# Side-chain replacements in a minibinder against a STAS domain protein

The target is a STAS domain-containing protein from a Planctomycetota bacterium. Its site combines hydrophobic helical surfaces with loops and many acidic side chains.

Target sequence: MSPSSSYSRPGEGHFLVAKSDDIVFVQVVGLGTMNNSIGFQQFIVNLEGKERRKFIFDLSLCDGFDSTFMGILLGISREAKLVVLVNTLEDHSRILGEVGIDKFVQLCDSPVELPEIELQRLESSAVSQNERQRVVLSAHENLVQLDSRNKEEFGQFVDLLRDELGDETPL

The starting binder has 67 residues and meets the site with two helices.

Starting sequence: VLERIRILLRALLRILRFVLEQARRRRERRRERGEPDEDVFTDEDAMRVIDDGSDFFIDLAREIARR

The predicted pose of the binder on its target:
Amino acid sequence: MSPSSSYSRPGEGHFLVAKSDDIVFVQVVGLGTMNNSIGFQQFIVNLEGKERRKFIFDLSLCDGFDSTFMGILLGISREAKLVVLVNTLEDHSRILGEVGIDKFVQLCDSPVELPEIELQRLESSAVSQNERQRVVLSAHENLVQLDSRNKEEFGQFVDLLRDELGDETPL
Amino acid sequence: VLERIRILLRALLRILRFVLEQARRRRERRRERGEPDEDVFTDEDAMRVIDDGSDFFIDLAREIARR
């Protein structure tokens, strides 16, 4: 066990997850950023039956999140049966609205307690820089495809990442 | 090369803006209410976020410069 060399630092962030029936509970603790969202994306990719699942994201302990997290969230919303964000703050809702994904998820600002289910902290897997770039690219492609304002904001970045990765079909 | 580095820098700043603006507004609201500094997101946390985010872009910039 190597907790002291961990992927997580004060003021960084992490994800707590649990599965119960067809519901996936996700608690975002601290910041949902490019760095820690890669492990979360891997958890999502390895999940079976996403089309039947309902995702409940608890934002009560969330200090903030960036465009990579939001792009991943949009990707989930396209595959899942339902995505609900609970315990949201006004700042959360406003930022989601700036990228246009508030229309693809349900936002609930009423207090909600998660069931007493044991949540597991997701650890970041060791991933290559190529894998990190592909996650970041995919998340921003989702945003760019959604709204012309996102295309203006991130379109050149997406094009650049595609060029660097060769934009090849996965082997 | 220089134009691609400018694109990366612009993207980095936009990505960081989402986090830093949220932290700034949270801090401002707490000061307006006179609440103690119990919150986890500090200036030190903001610097850590910038440092961590920069590593990804530095590695990517090195790859671009190699081409």
């Amino acid at each position: 066990m190597s907790p002291s060399s961990s992927y997580s630092r004060p003021g960084e962030g992490h994800f707590l997850v649990a599965k119960s029936d067809d519901i996936v509970f996700v608690q975002v603790v601290g910041l949902g950023t490019m760095n820690n969202s890669i492990g979360f994306q891997q958890f999502i990719v390895n999940l079976e039956g996403k089309e039947r699942r309902k995702f409940i994201f608890d934002l009560s302990l969330c200090d903030g999140f960036d465009s990579t997290f939001m792009g991943i969230l949009l990707g989930i919303s396209r595959e899942a049966k339902l995505v609900v964000l609970v315990n949201t703050l006004e700042d959360h809702s406003r930022i989601l609205g700036e990228v246009g994904i508030d229309k693809f998820v349900q936002l609930c600002d009423s207090p909600v307690e998660l069931p007493e289910i044991e949540l597991q902290r997701l650890e970041s897997s060791a991933v290559s820089q190529n894998e990190r770039q592909r996650v970041v690219l995919s998340a921003h492609e989702n945003l760019v495809q959604l709204d012309s304002r996102n295309k203006e904001e991130f379109g050149q970045f997406v094009d650049l990442l595609r060029d660097e990765l060769g934009d090849e079909t996965p082997l | 090369v220089l134009e691609r580095i400018r694109i990366l820098l612009r993207a980095l700043l936009r990505i960081l803006r989402f986090v830093l603006e949220q932290a700034r507004r949270r801090r401002e609201r707490r000061r307006e209410r006179g609440e103690p500094d119990e919150d986890v997101f500090t200036d030190e946390d903001a610097m850590r976020v910038i440092d961590d985010g920069s590593d990804f872009f530095i590695d990517l910039a090195r790859e671009i410069a190699r081409r």

None of these binders has been made or assayed; all structures and binding effects are predictions. Each variant is compared with the parent, the leading design at that point. Replacements always refer to the binder.

## Ala11→Ile

Ala11→Ile underperforms in silico. In the first helix, alanine rests against target Phe157. Isoleucine also reaches target Phe154, but binder Arg14 loses its hydrogen bond to the backbone of target Glu153. The branched side chain may push its neighbors out of place.

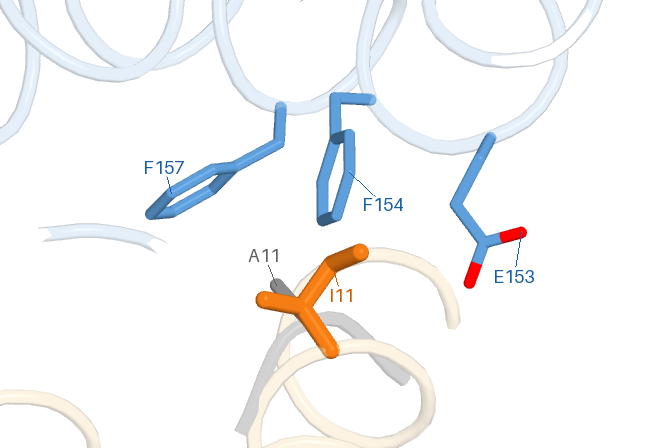
Ala11→Ile beside target Glu153, Phe154 and Phe157, with the old side chain gray, the new one orange and target residues blue. The close-ups each come from a single predicted structure, whose polar contacts are dashed; the text follows the consensus of the predictions, so the two can differ.

## Ile64→His

The predicted effect of Ile64→His is negative. Late in the second helix, isoleucine contacts target Leu160 and Glu164. Histidine hydrogen-bonds to Glu164 but leaves Leu160, which suggests that the polar bond does not repay the lost hydrophobic contact.

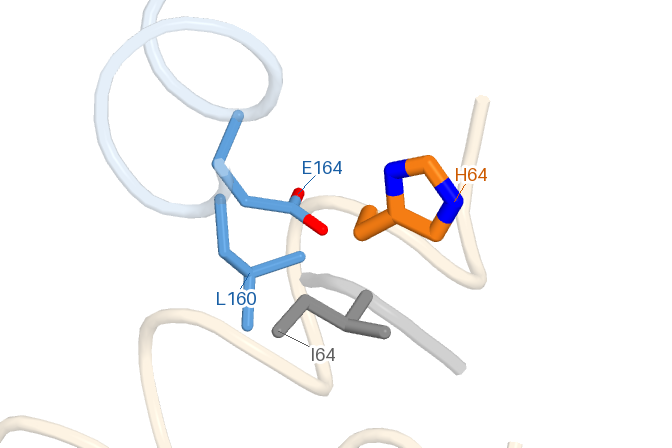
Ile64→His with target Leu160 and Glu164.

## Leu8→Met

Leu8→Met is predicted to be tolerated, without a gain, so the parent stays. Leucine in the first helix touches target Phe157 and Leu160, whereas methionine keeps only Leu160. A flexible hydrophobic side chain apparently suffices here.

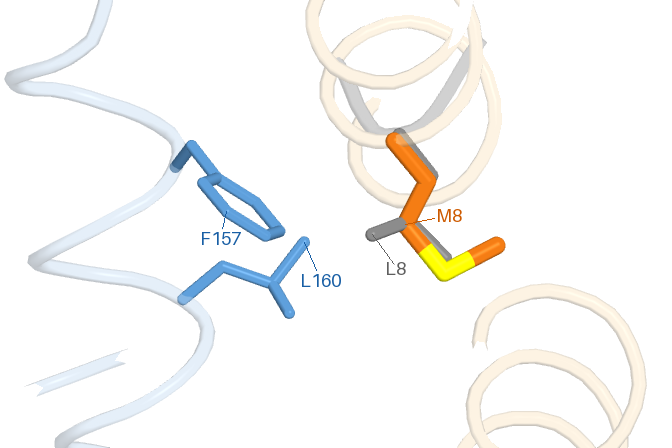
Leu8→Met with target Phe157 and Leu160.

## Ala11→Tyr

Ala11→Tyr is computed to be strongly unfavorable. The binder can no longer be placed reliably, so new contacts cannot be assigned. Together with the isoleucine result, this suggests little spare room where alanine meets target Phe157.

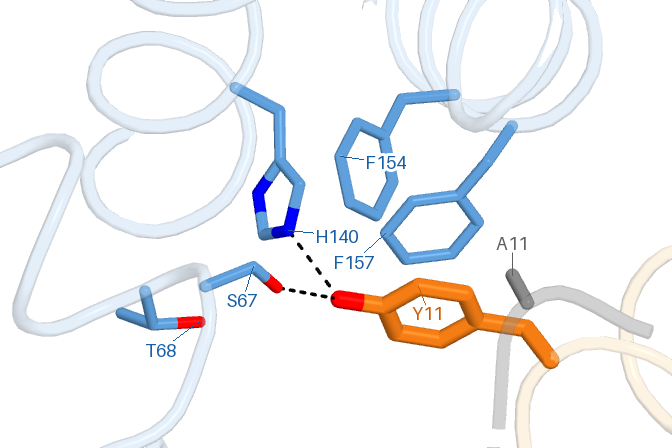
Ala11→Tyr with target Ser67, Thr68, His140, Phe154 and Phe157.

## Ile15→Leu/Asp52→Val

This pair underperforms the parent in silico. Ile15 in the first helix lies against target Asp66, which leucine only grazes. In the second helix, Val52 touches target Asn35, but the backbone hydrogen bond made by Asp52 is gone. Either replacement could be responsible.

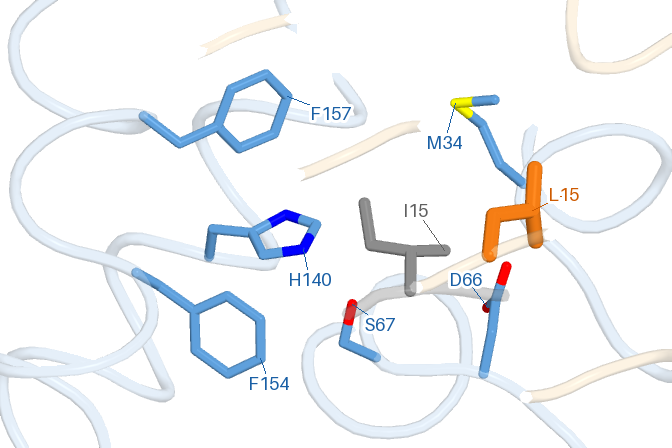
Ile15→Leu with target Met34, Asp66, Ser67, His140, Phe154 and Phe157.

## Arg29→Lys

The predicted effect of Arg29→Lys is neutral, and arginine is retained. Both side chains form a salt bridge from the end of the first helix to target Asp91, so either positive group seems to serve.

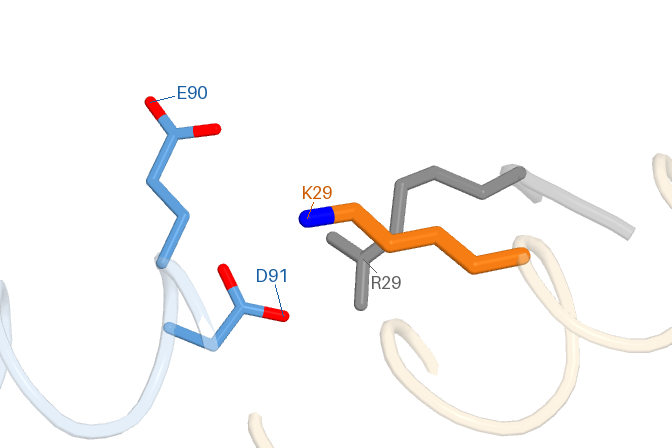
Arg29→Lys with target Glu90 and Asp91.

## Arg14→Tyr

Arg14→Tyr is predicted to be damaging. Tyrosine preserves this first-helix position's contacts with target Glu153 and Phe154, but not the hydrogen bond to the Glu153 backbone. A bulky, rigid ring may fit poorly at this acidic edge.

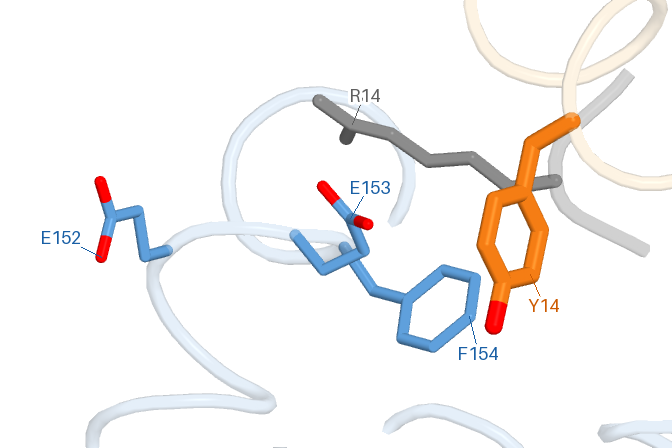
Arg14→Tyr with target Glu152, Glu153 and Phe154.

## Gly53→Asn

Gly53→Asn outperforms the parent in silico and is carried forward. Glycine in the second helix makes only marginal contact with target Met34 and Asn35. Asparagine hydrogen-bonds to the Asn35 backbone, while binder Asp52 loses its own bond to that residue. Binder Arg48 also gains a salt bridge to target Glu12. The short amide plausibly bridges a gap that glycine leaves open.

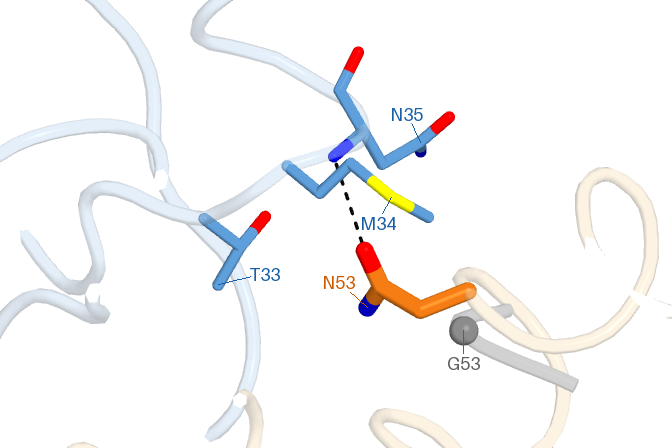
Gly53→Asn with target Thr33, Met34 and Asn35.

## Arg10→Gln

Arg10→Gln is computed to make little difference and is not adopted. In the current parent, this first-helix arginine only brushes target Gln156, and glutamine finds no lasting partner. The position appears peripheral.

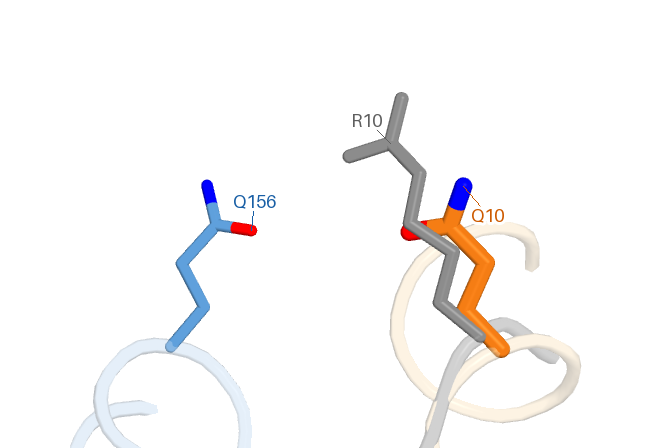
Arg10→Gln with target Gln156.

## Ile7→Val/Phe18→Ala

These first-helix replacements are predicted to be tolerated together, leaving the parent in place. Val7 keeps the contacts of isoleucine with target Gln156, Phe157 and Leu160. Ala18 gives up those of phenylalanine with target Ser67, Met70, Ile95 and Val99. The contacts do not explain why losing the ring costs so little.

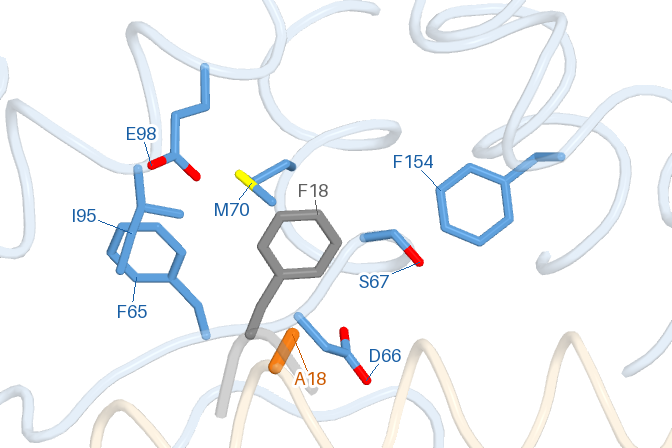
Phe18→Ala with target Phe65, Asp66, Ser67, Met70, Ile95, Glu98 and Phe154.

## Arg48→Glu/Phe57→Arg

The predicted effect of this second-helix pair is strongly negative, and the model finds no dependable binding arrangement. In the parent, Arg48 bonds to the backbone of target Pro10 and pairs with target Glu12, while Phe57 lies against target Met34 and Phe157. Glutamate could repel Glu12, and arginine would bring charge into a hydrophobic patch, but the two effects cannot be separated.

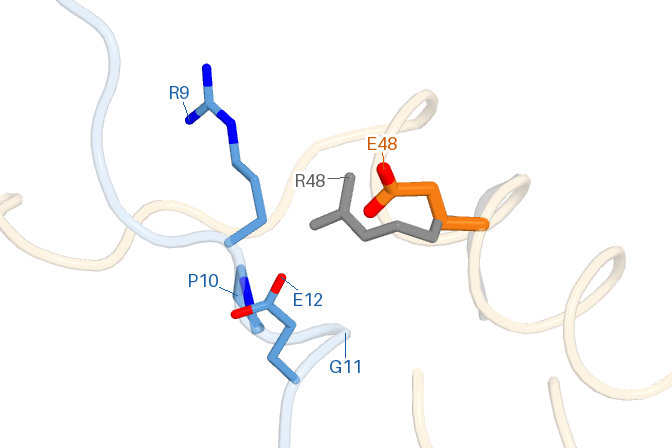
Arg48→Glu with target Arg9, Pro10, Gly11 and Glu12.

## Arg17→His/Leu60→Tyr

Arg17→His/Leu60→Tyr is computed to be unfavorable. In the first helix, histidine loses the salt bridges of Arg17 to target Glu98 and Glu153. In the second, Tyr60 keeps the contact of leucine with target Glu164 and adds Gln133 and Leu161, while binder Glu63 loses its hydrogen bond to Gln133. Lost charge pairing, crowding or both may account for the result.

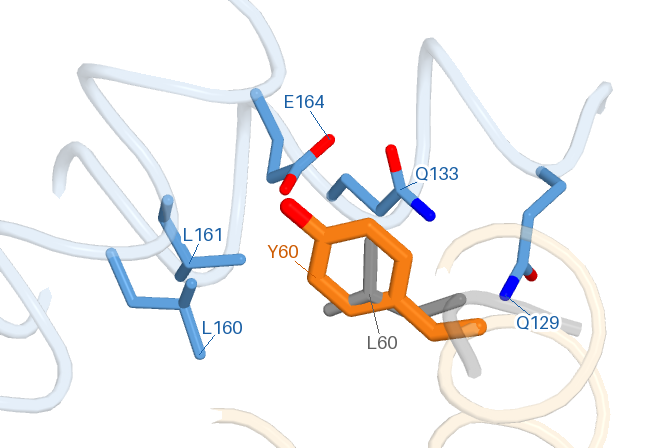
Leu60→Tyr with target Gln129, Gln133, Leu160, Leu161 and Glu164.

## Val19→Ala/Arg26→Ala

This first-helix pair is predicted to be advantageous and becomes the parent. Compared with valine, Ala19 drops target Leu31 and Thr33, stays against Phe65 and Asp66, and gains a backbone-to-backbone hydrogen bond with Phe65. Ala26 still touches target Asp63 but lacks the salt bridge of arginine.

Nearby, binder Gln22 now lies against target Phe65, binder Ala23 reaches target Leu31, and binder Arg27 bonds to the backbone of target Ser8. Smaller side chains may let the helix settle closer to the target loops, although neither replacement is examined alone.

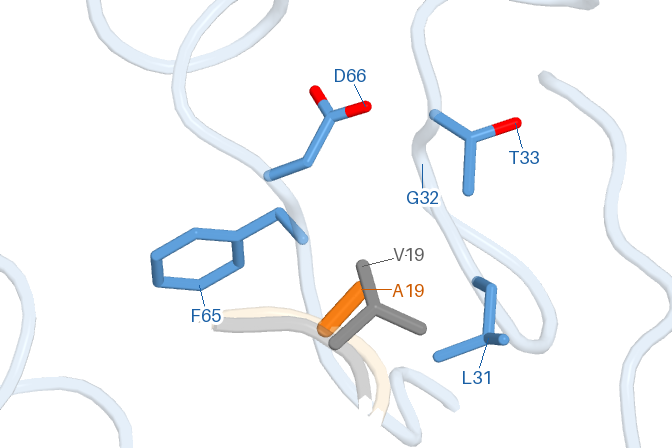
Val19→Ala with target Leu31, Gly32, Thr33, Phe65 and Asp66.

## Arg14→Ala/Glu63→Lys

Arg14→Ala/Glu63→Lys performs on a par with the parent in silico and is set aside. Ala14 touches target Glu153 and Phe154 but forfeits the hydrogen bond and salt bridge to Glu153. In the second helix, Lys63 removes a likely repulsion with target Glu164 but loses the hydrogen bond to target Gln133. These effects may cancel, or position 14 may simply accept a small residue more readily than tyrosine.

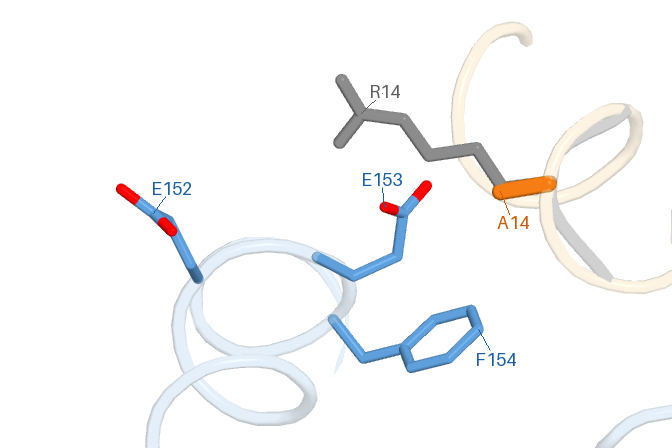
Arg14→Ala with target Glu152, Glu153 and Phe154.

## Ile15→Leu/Asp39→Met

This combination is predicted to be severely damaging. Ile15 now contacts target Asp66, His140, Phe154 and Phe157 and shares a backbone hydrogen bond with Ser67. Leucine merely skims Asp66 and Ser67, and the bond from binder Ala19 to target Phe65 disappears. In the binder's loop, Met39, like aspartate, hardly engages the target near Pro10. Both variants containing Leu15 underperform, which points to the shape of isoleucine without isolating it.

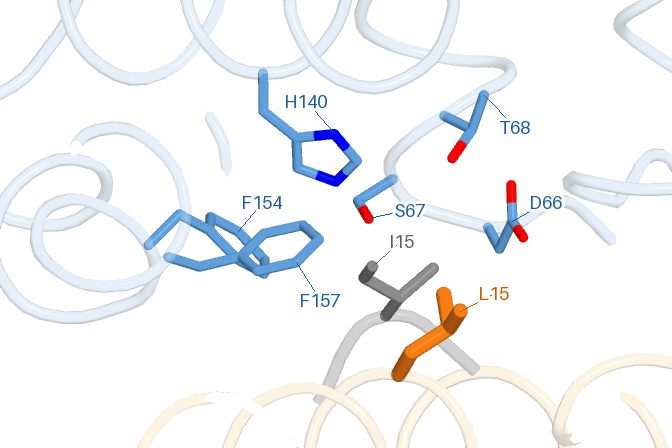
Ile15→Leu with target Asp66, Ser67, Thr68, His140, Phe154 and Phe157.

## Arg48→Trp

Arg48→Trp underperforms by a wide margin in silico. Tryptophan leans on target Arg9 in place of the hydrogen bond from arginine to the Pro10 backbone. On the other helix, binder Ile15 loses target His140, Phe154 and Phe157, suggesting that the replacement shifts the binder as a whole.

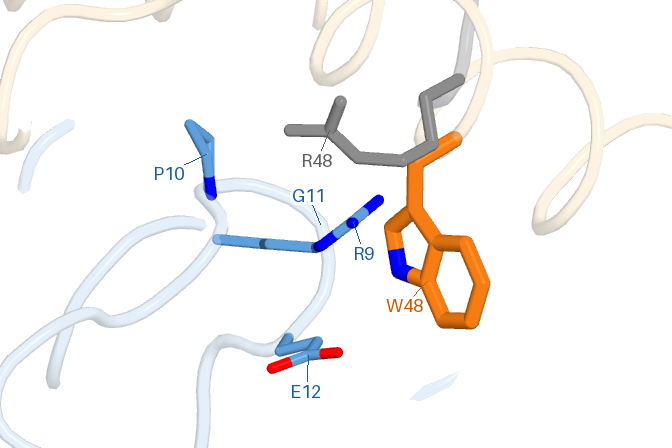
Arg48→Trp with target Arg9, Pro10, Gly11 and Glu12.

## Final design and preferences of the site

The best design carries Val19→Ala/Arg26→Ala/Gly53→Asn. It far outperforms the starting binder in silico, and its interface is predicted with confidence.

Final sequence: VLERIRILLRALLRILRFALEQARRARERRRERGEPDEDVFTDEDAMRVIDDNSDFFIDLAREIARR

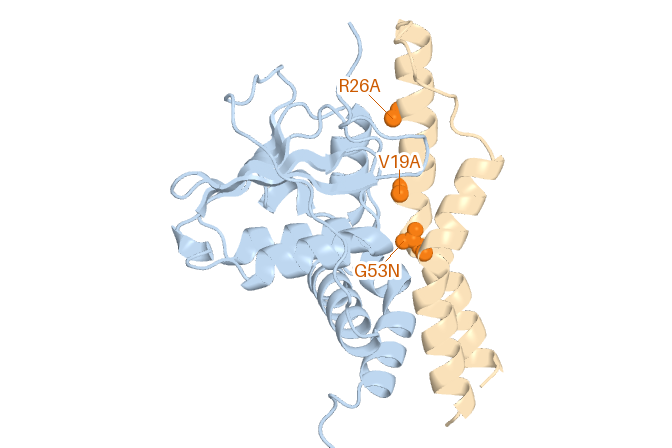
The final complex, with the target pale blue, the binder pale orange and side chains that differ from the start as orange spheres.

The predictions favor a hydrophobic face against target Met34, Phe157 and Leu160, supplied by binder positions 7, 8, 15, 56, 57 and 64. Within it, isoleucine is preferred at 64 and probably at 15. A close fit appears to call for alanine at 11 and for the alanine pair at 19 and 26. Binder Phe18 covers target Met70, Ile95 and Val99, yet seems dispensable in the one pairing examined.

Among polar contacts, the predictions favor side chains that reach the target backbone: Asn53 to target Asn35 and Arg48 to target Pro10. Arginine or lysine at 29 suits target Asp91, and Arg17 matches target Glu98 and Glu153, though its contribution is not isolated. They disfavor larger residues at 11, tyrosine at 14, tryptophan at 48 and histidine at 64, as well as an acidic residue at 48 combined with a charge at 57.